Scientist: The target is a bacterial polymerase beta nucleotidyltransferase domain-containing protein.

Target sequence: MMYQPLLKKLKDNFGDRLKTVVLFGSQARSKAVLNRDNDIFVVVDDLPQDPLKRLKQIRQTILYIPLQINFIAKTPEEVEHNLTPLLLEICVDGICLYGDEYFEHYRQRGLRALKQSGLKRKRVGKEWYWQFDEIPKKNWELTWEGFREFE

Starting binder: MEEFVDEVIERLKRHIKRNPDALTSLGSAAAFYVHALAARYGLSPEFGEEAVKAIREVLLRHKDLVFTDDVPKGKDEILEEAREALKKLMEER

Folding the sequences together gives this model.
């Protein structure tokens, strides 16, 4: 499989710290596009807080992998802290390459929050975007606990 | 008119404040909030695409700043440039 060398390198370097590896972005939505960047989301315990040190550590792990890879790397605490638009995209489109039980826990929470929100996915040209059917009150949030509105 | 811009920028500010590595995902957040809010203000999906492009051009100009120890200062500059880019785009529609 195309991603097995990547998975081996990540498992060898991080061991039990590696919680999940998820493919997202254009490759997750369409497998017919070669030569595109591979958007890879990883959850790893105890990553450096500094973004440059974090990215360097991850890229050193995959130095000789013959794929164009864009990493998004987070710790378990960072994932739990906030349901971001990127994490929501990952819940909807992501293909789990490793750590399916960990990922499915979050996927179900993200999809539930999305359903509560009333957001609908609409296609414009070659892209998808989210649009509300009913305009929420000014203060709203998507959270892992659900869609919330405030005053 | 500027209500759309203000709301998008407020959402990007919250995104940055809540996420320690937020600038690496700010483009995705911009795409989400621009399109999620566009219909509230009678804006077309095509305008939404132009708005996202304008914000991404700001991010590209600041890519090195995003990865430095000046992250808080860079965040303010990026948000102000994004605000001005969106205001200009609204005036041109």
């Amino acid at each position: 499989m195309m991603y097995q060398p990547l998975l081996k390198k990540l498992k060898d370097n991080f061991g039990d710290r590696l919680k999940t590896v998820v493919l997202f972005g254009s490759q997750a939505r369409s497998k017919a596009v070669l030569n595109r960047d591979n958007d890879i989301f990883v959850v790893v315990d105890d990553l450096p807080q500094d973004p440059l040190k974090r990215l360097k550590q991850i890229r050193q792990t995959i130095l000789y992998i013959p794929l164009q890879i864009n990493f998004i790397a987070k710790t378990p605490e960072e994932v739990e802290h906030n349901l971001t638009p990127l994490l929501l995209e990952i819940c909807v489109d992501g293909i789990c390459l490793y750590g399916d039980e960990y990922f499915e826990h979050y996927r179900q929470r993200g999809l539930r929050a999305l359903k509560q929100s009333g957001l609908k996915r609409k296609r414009v040209g070659k892209e998808w975007y989210w649009q509300f059917d009913e305009i929420p009150k000014k203060n709203w949030e998507l959270t892992w606990e659900g869609f919330r509105e405030f005053e | 008119m500027e209500e759309f811009v203000d709301e998008v920028i407020e959402r990007l500010k919250r995104h940055i404040k809540r996420n320690p590595d937020a600038l690496t995902s700010l483009g995705s957040a911009a795409a989400f909030y621009v399109h999620a809010l566009a219909a509230r203000y009678g804006l077309s999906p095509e305008f939404g695409e132009e708005a996202v492009k304008a914000i991404r051009e700001v991010l590209l100009r600041h890519k090195d700043l995003v990865f430095t120890d000046d992250v808080p200062k860079g965040k303010d500059e990026i948000l102000e440039e994004a605000r001005e880019a969106l205001k200009k785009l609204m005036e041109e529609r």

Colleague: Every structure and effect here is computed from a model's prediction of the interface, not measured.

Scientist: The first step is F32M. The binder's Phe32, in helix 2, sits against the target's Pro85, Leu88, Leu119, Trp130, Trp140 and Leu142. Does the replacement leave affinity intact?

Colleague: No, predicted affinity drops sharply, and no reliable binding arrangement emerges. Methionine is hydrophobic too, but this pocket probably needs a broad, rigid ring. The parent sequence stays.

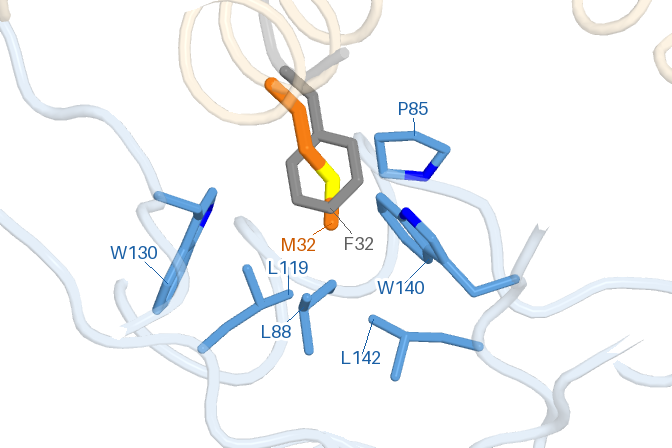
F32M, with the old side chain gray, the new one orange and target residues, including Pro85, Trp130 and Trp140, blue. Only one of the repeated predictions is pictured each time, with dashes for its possible hydrogen bonds; a bond that most other predictions lack is treated as absent in the text.

Scientist: The binder's loop residue Phe67 rests against target Leu52. Where does F67M stand relative to the parent sequence?

Colleague: Level in predicted binding, so it isn't kept. Met67 only grazes Leu52, and binder Asn19 loses its hydrogen bond to target Asn82. Neither contact seems essential.

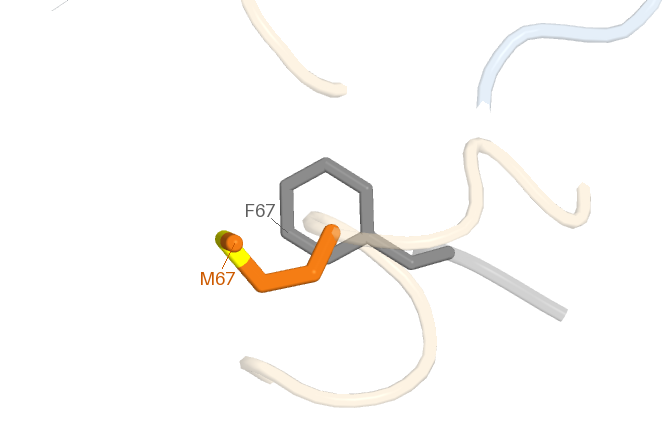
F67M, with the old binder overlaid on the new pose and no target residue near enough to draw.

Scientist: Glu49, in binder helix 3, just brushes target Val124. Does E49F leave binding unchanged?

Colleague: No, predicted binding goes up. Phe49 lies against the target's Val124, Glu127 and Tyr129. A ring likely covers this strand surface better than a carboxylate, and avoids a like charge near Glu127. E49F joins the parent sequence.

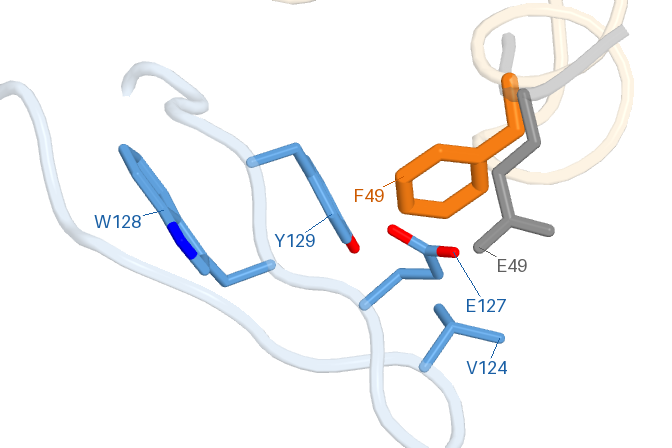
E49F beside target Val124, Glu127, Trp128 and Tyr129.

Scientist: Ala36, in binder helix 2, touches target Phe132 and Trp140. Does affinity survive A36N?

Colleague: Not fully: it is predicted to drop, so alanine stays. Asn36 keeps both contacts, reaches target Gln131 and hydrogen-bonds to the backbone of Trp130 and Phe132, while binder Tyr33 loses target Pro85. Fitting a larger, polar group here may cost more than those bonds repay.

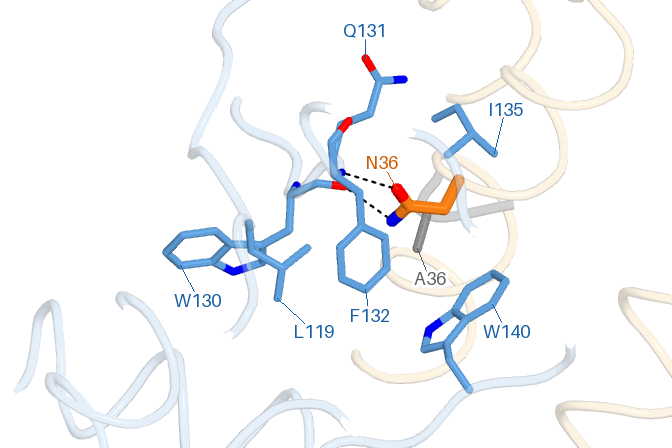
A36N among target Trp130, Gln131, Phe132 and Trp140.

Scientist: Next come A39Q and G48M together. Binder Ala39 touches target Ile135, while Gly48, in helix 3, has no lasting contact. How does this variant compare?

Colleague: It is predicted to be ahead, and both replacements carry forward. Gln39 hydrogen-bonds to the backbone of target Trp130 and Phe132, and both new side chains meet Tyr129. Glutamine's reach plausibly suits the exposed strand backbone, and methionine adds nonpolar cover, but the credit can't be divided.

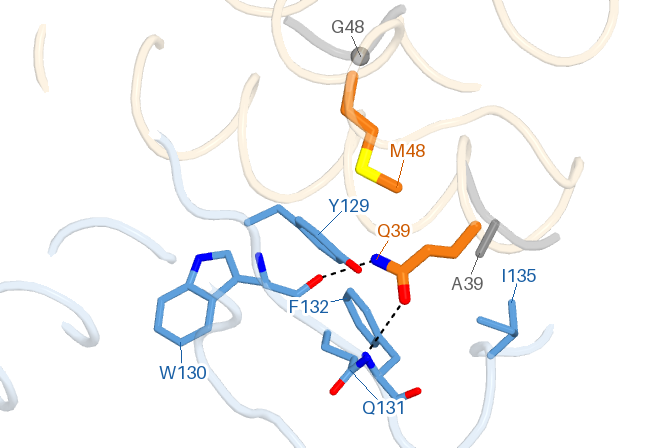
A39Q and G48M near target Tyr129, Trp130 and Phe132.

Scientist: Now Q39G with R61E. Binder Gln39 makes those backbone bonds and touches Tyr129, while Arg61, in helix 3, has no regular target partner. Is binding unchanged?

Colleague: No, computed binding goes down, and neither is kept. Gly39 loses those contacts and only skims target Ile135, while Glu61 remains unengaged. Losing the amide, perhaps with a loosened helix, is the likelier cause, though the charge reversal could contribute.

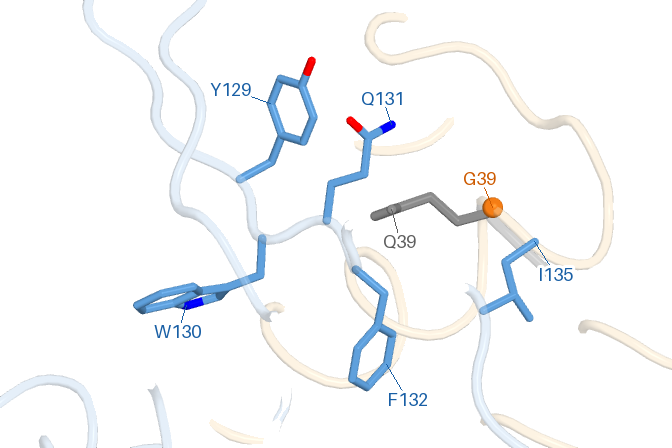
Q39G near target Tyr129, Trp130, Phe132 and Ile135.

Scientist: Arg18, in binder helix 1, hydrogen-bonds to target Asn82 and forms a salt bridge with Glu141. Does R18Q preserve affinity?

Colleague: Yes, predicted affinity is intact, although Gln18 retains only a faint contact with Asn82. Those polar links may be worth little where water competes for them. The parent sequence keeps arginine.

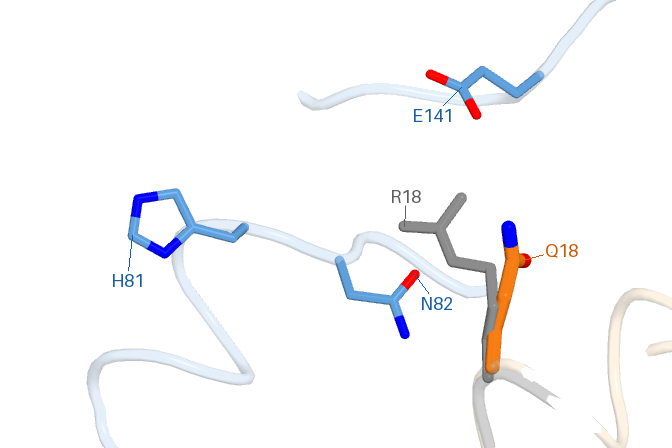
R18Q near target His81, Asn82 and Glu141.

Scientist: Thr68, in binder helix 4, makes no consistent target contact. Where does T68S stand?

Colleague: Level with the parent sequence in the prediction, and it isn't adopted. Ser68 just brushes target Leu52, so the missing methyl group apparently contributes little.

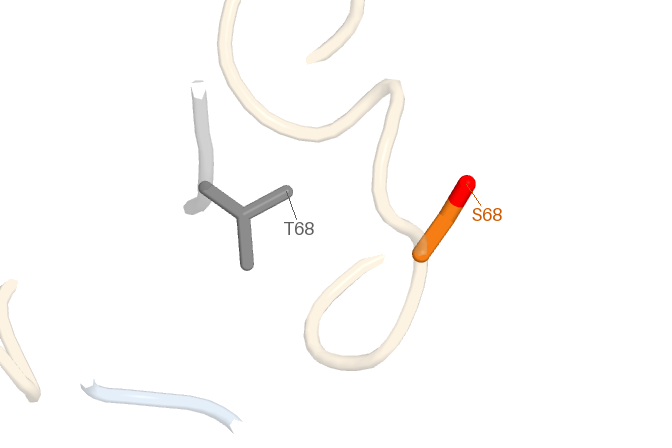
T68S, with the old binder overlaid on the new pose and no target residue within drawing range.

Scientist: Leu37, in binder helix 2, also lacks a steady partner. Does L37Y leave binding as it is?

Colleague: No, modelled binding goes up. Tyr37 hydrogen-bonds to target Trp140, and binder Arg11 gains a salt bridge with target Glu141. Tyrosine's length and hydroxyl probably allow a link that leucine cannot make. L37Y enters the parent sequence.

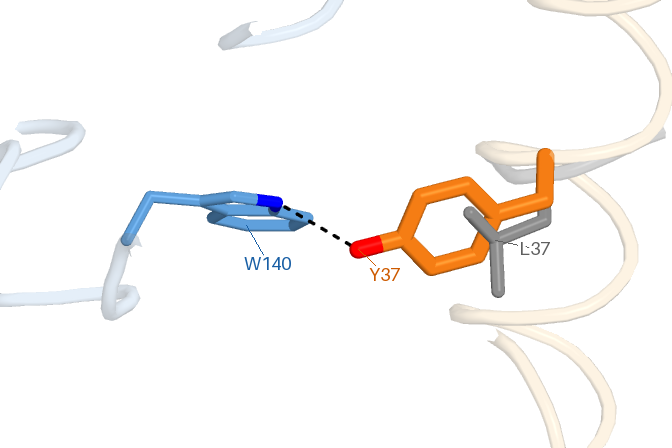
L37Y beside target Trp140.

Scientist: What about D21E with F32R? The binder's loop residue Asp21 forms a salt bridge with target Lys74, and Phe32 now contacts Pro85, Leu119, Trp130, Phe132, Trp140 and Phe147. Does affinity hold?

Colleague: No, predicted affinity falls steeply, and the model cannot place the binder with confidence. Both are dropped. Burying arginine's charge in a hydrophobic pocket seems more disruptive than lengthening an acid, but their effects aren't separated.

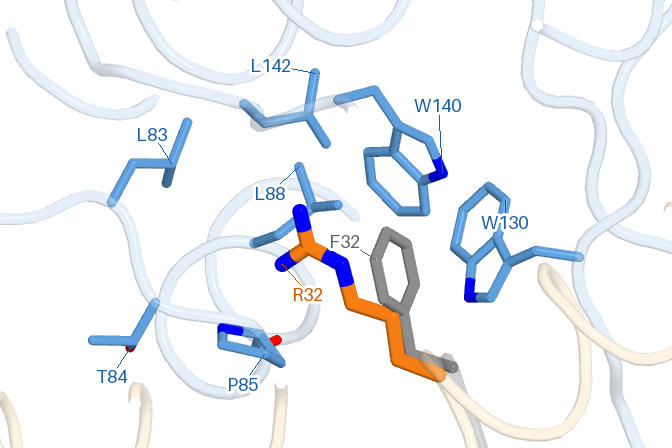
F32R with target residues including Pro85, Leu88, Trp130 and Trp140.

Scientist: Then F32V with T68I. Binder Phe32 fills that same pocket, and Thr68 touches target Pro51 in the current parent sequence. Where does this pair stand?

Colleague: Far behind in predicted binding, so neither stays. Val32 retains the target's Pro85, Trp130 and Trp140 but loses Leu119, Phe132 and Phe147, while Ile68 hardly meets Pro51. An underfilled pocket would fit the earlier signs that a ring is needed, though T68I may share the blame.

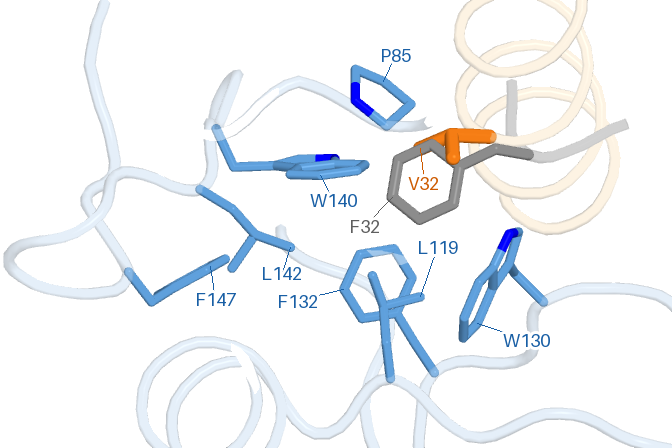
F32V with target residues including Pro85, Leu119, Trp130, Phe132, Trp140 and Phe147.

Scientist: Binder Ala36 currently leans on target Phe132. Does A36V leave binding unchanged?

Colleague: No, it is predicted to go down, and alanine remains. Val36 touches both Phe132 and Trp140, but binder Phe32 loses Phe132. With polar asparagine and nonpolar valine both behind, limited room is a likely explanation. Both also favor helices less than alanine does.

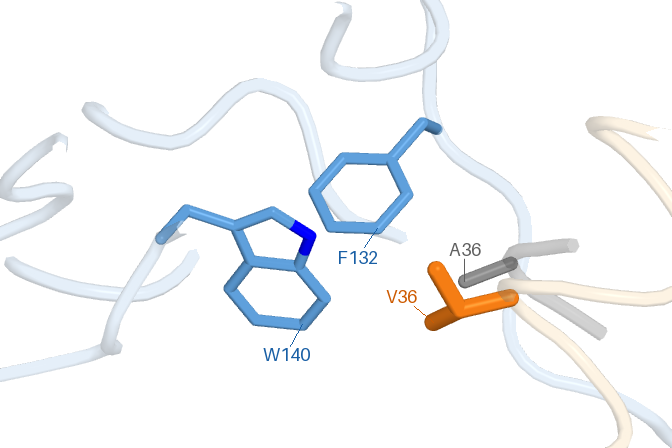
A36V beside target Phe132 and Trp140.

Scientist: Consider K17R with T68S. Lys17, in binder helix 1, has no stable target contact, and Thr68 touches Pro51. Is affinity intact?

Colleague: Yes, as modelled, and the parent sequence stands. Arg17 finds no partner either, and Ser68 only grazes target Leu52. Both are conservative replacements, apparently at the margins.

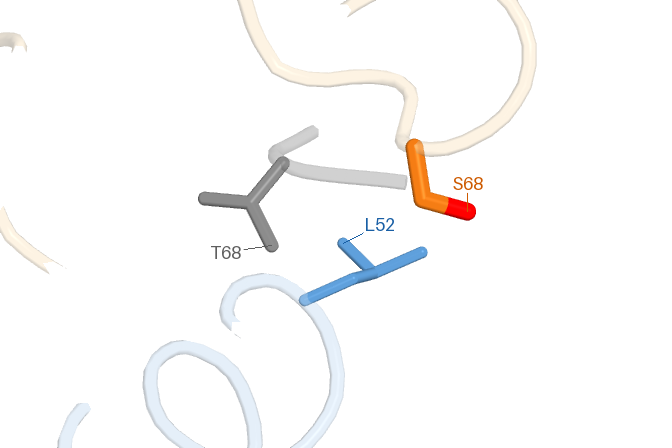
T68S near target Leu52, with the old binder overlaid on the new pose.

Scientist: And where does T68S alone stand, now that binder Thr68 contacts target Pro51?

Colleague: Level in predicted binding, so threonine stays. Ser68 holds no persistent contact, which suggests that touching Pro51 adds little.

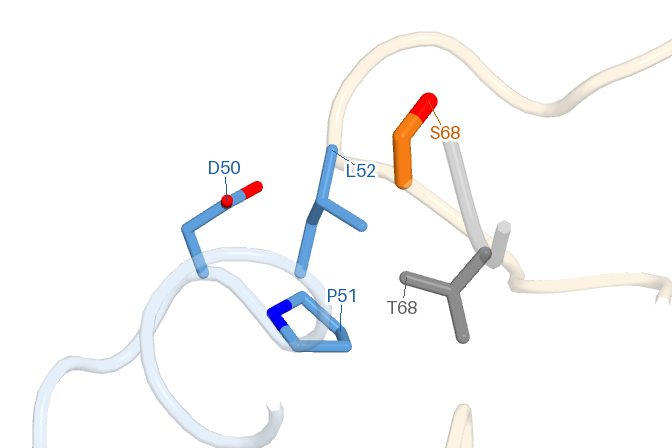
T68S near target Asp50, Pro51 and Leu52.

Scientist: Now T24E with T68S. The binder's loop residue Thr24 rests against the target's Phe24 and Ile72, and Thr68 against Pro51. Is binding unchanged?

Colleague: Yes, it is predicted to be about the same, and neither is carried forward. Glu24 only skims the target's Phe24, Ile72 and Leu86, and Ser68 has no steady partner. The contacts don't explain why a charge is tolerated beside this nonpolar patch.

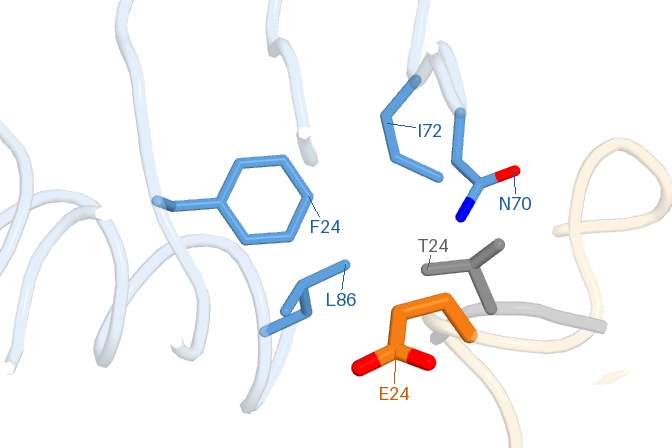
T24E near target Phe24, Asn70, Ile72 and Leu86.

Scientist: Which design comes out best overall?

Colleague: The one carrying L37Y, A39Q, G48M and E49F. It is predicted to bind far better than the starting binder, with a confidently modelled interface.

Final binder: MEEFVDEVIERLKRHIKRNPDALTSLGSAAAFYVHAYAQRYGLSPEFMFEAVKAIREVLLRHKDLVFTDDVPKGKDEILEEAREALKKLMEER

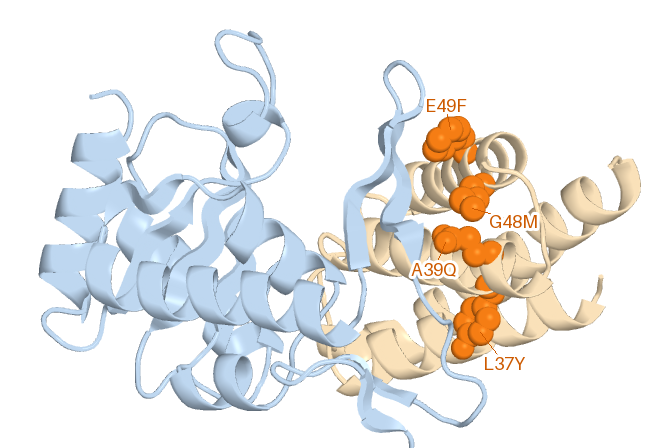
The final complex, with the target pale blue, the binder pale orange and side chains that differ from the start as orange spheres.

Scientist: So what does this target want from a binder?

Colleague: The predictions favor phenylalanine at binder position 32, filling the pocket around the target's Pro85, Leu119, Trp130, Phe132, Trp140 and Phe147, with a small alanine nearby at 36. They favor an aromatic ring at binder position 49, over target Val124 and Tyr129, and tyrosine at 37, reaching target Trp140. Glutamine at 39 and methionine at 48 help as a pair, offering hydrogen bonds to the target's backbone and cover for its Tyr129.

Binder positions 17, 18, 24, 67 and 68 appear more forgiving. The predictions argue against giving up the ring at 32, enlarging 36 and, less certainly, stripping the side chain from 39. Extra contacts alone are no guarantee, since both replacements at 36 add some and still lower predicted binding.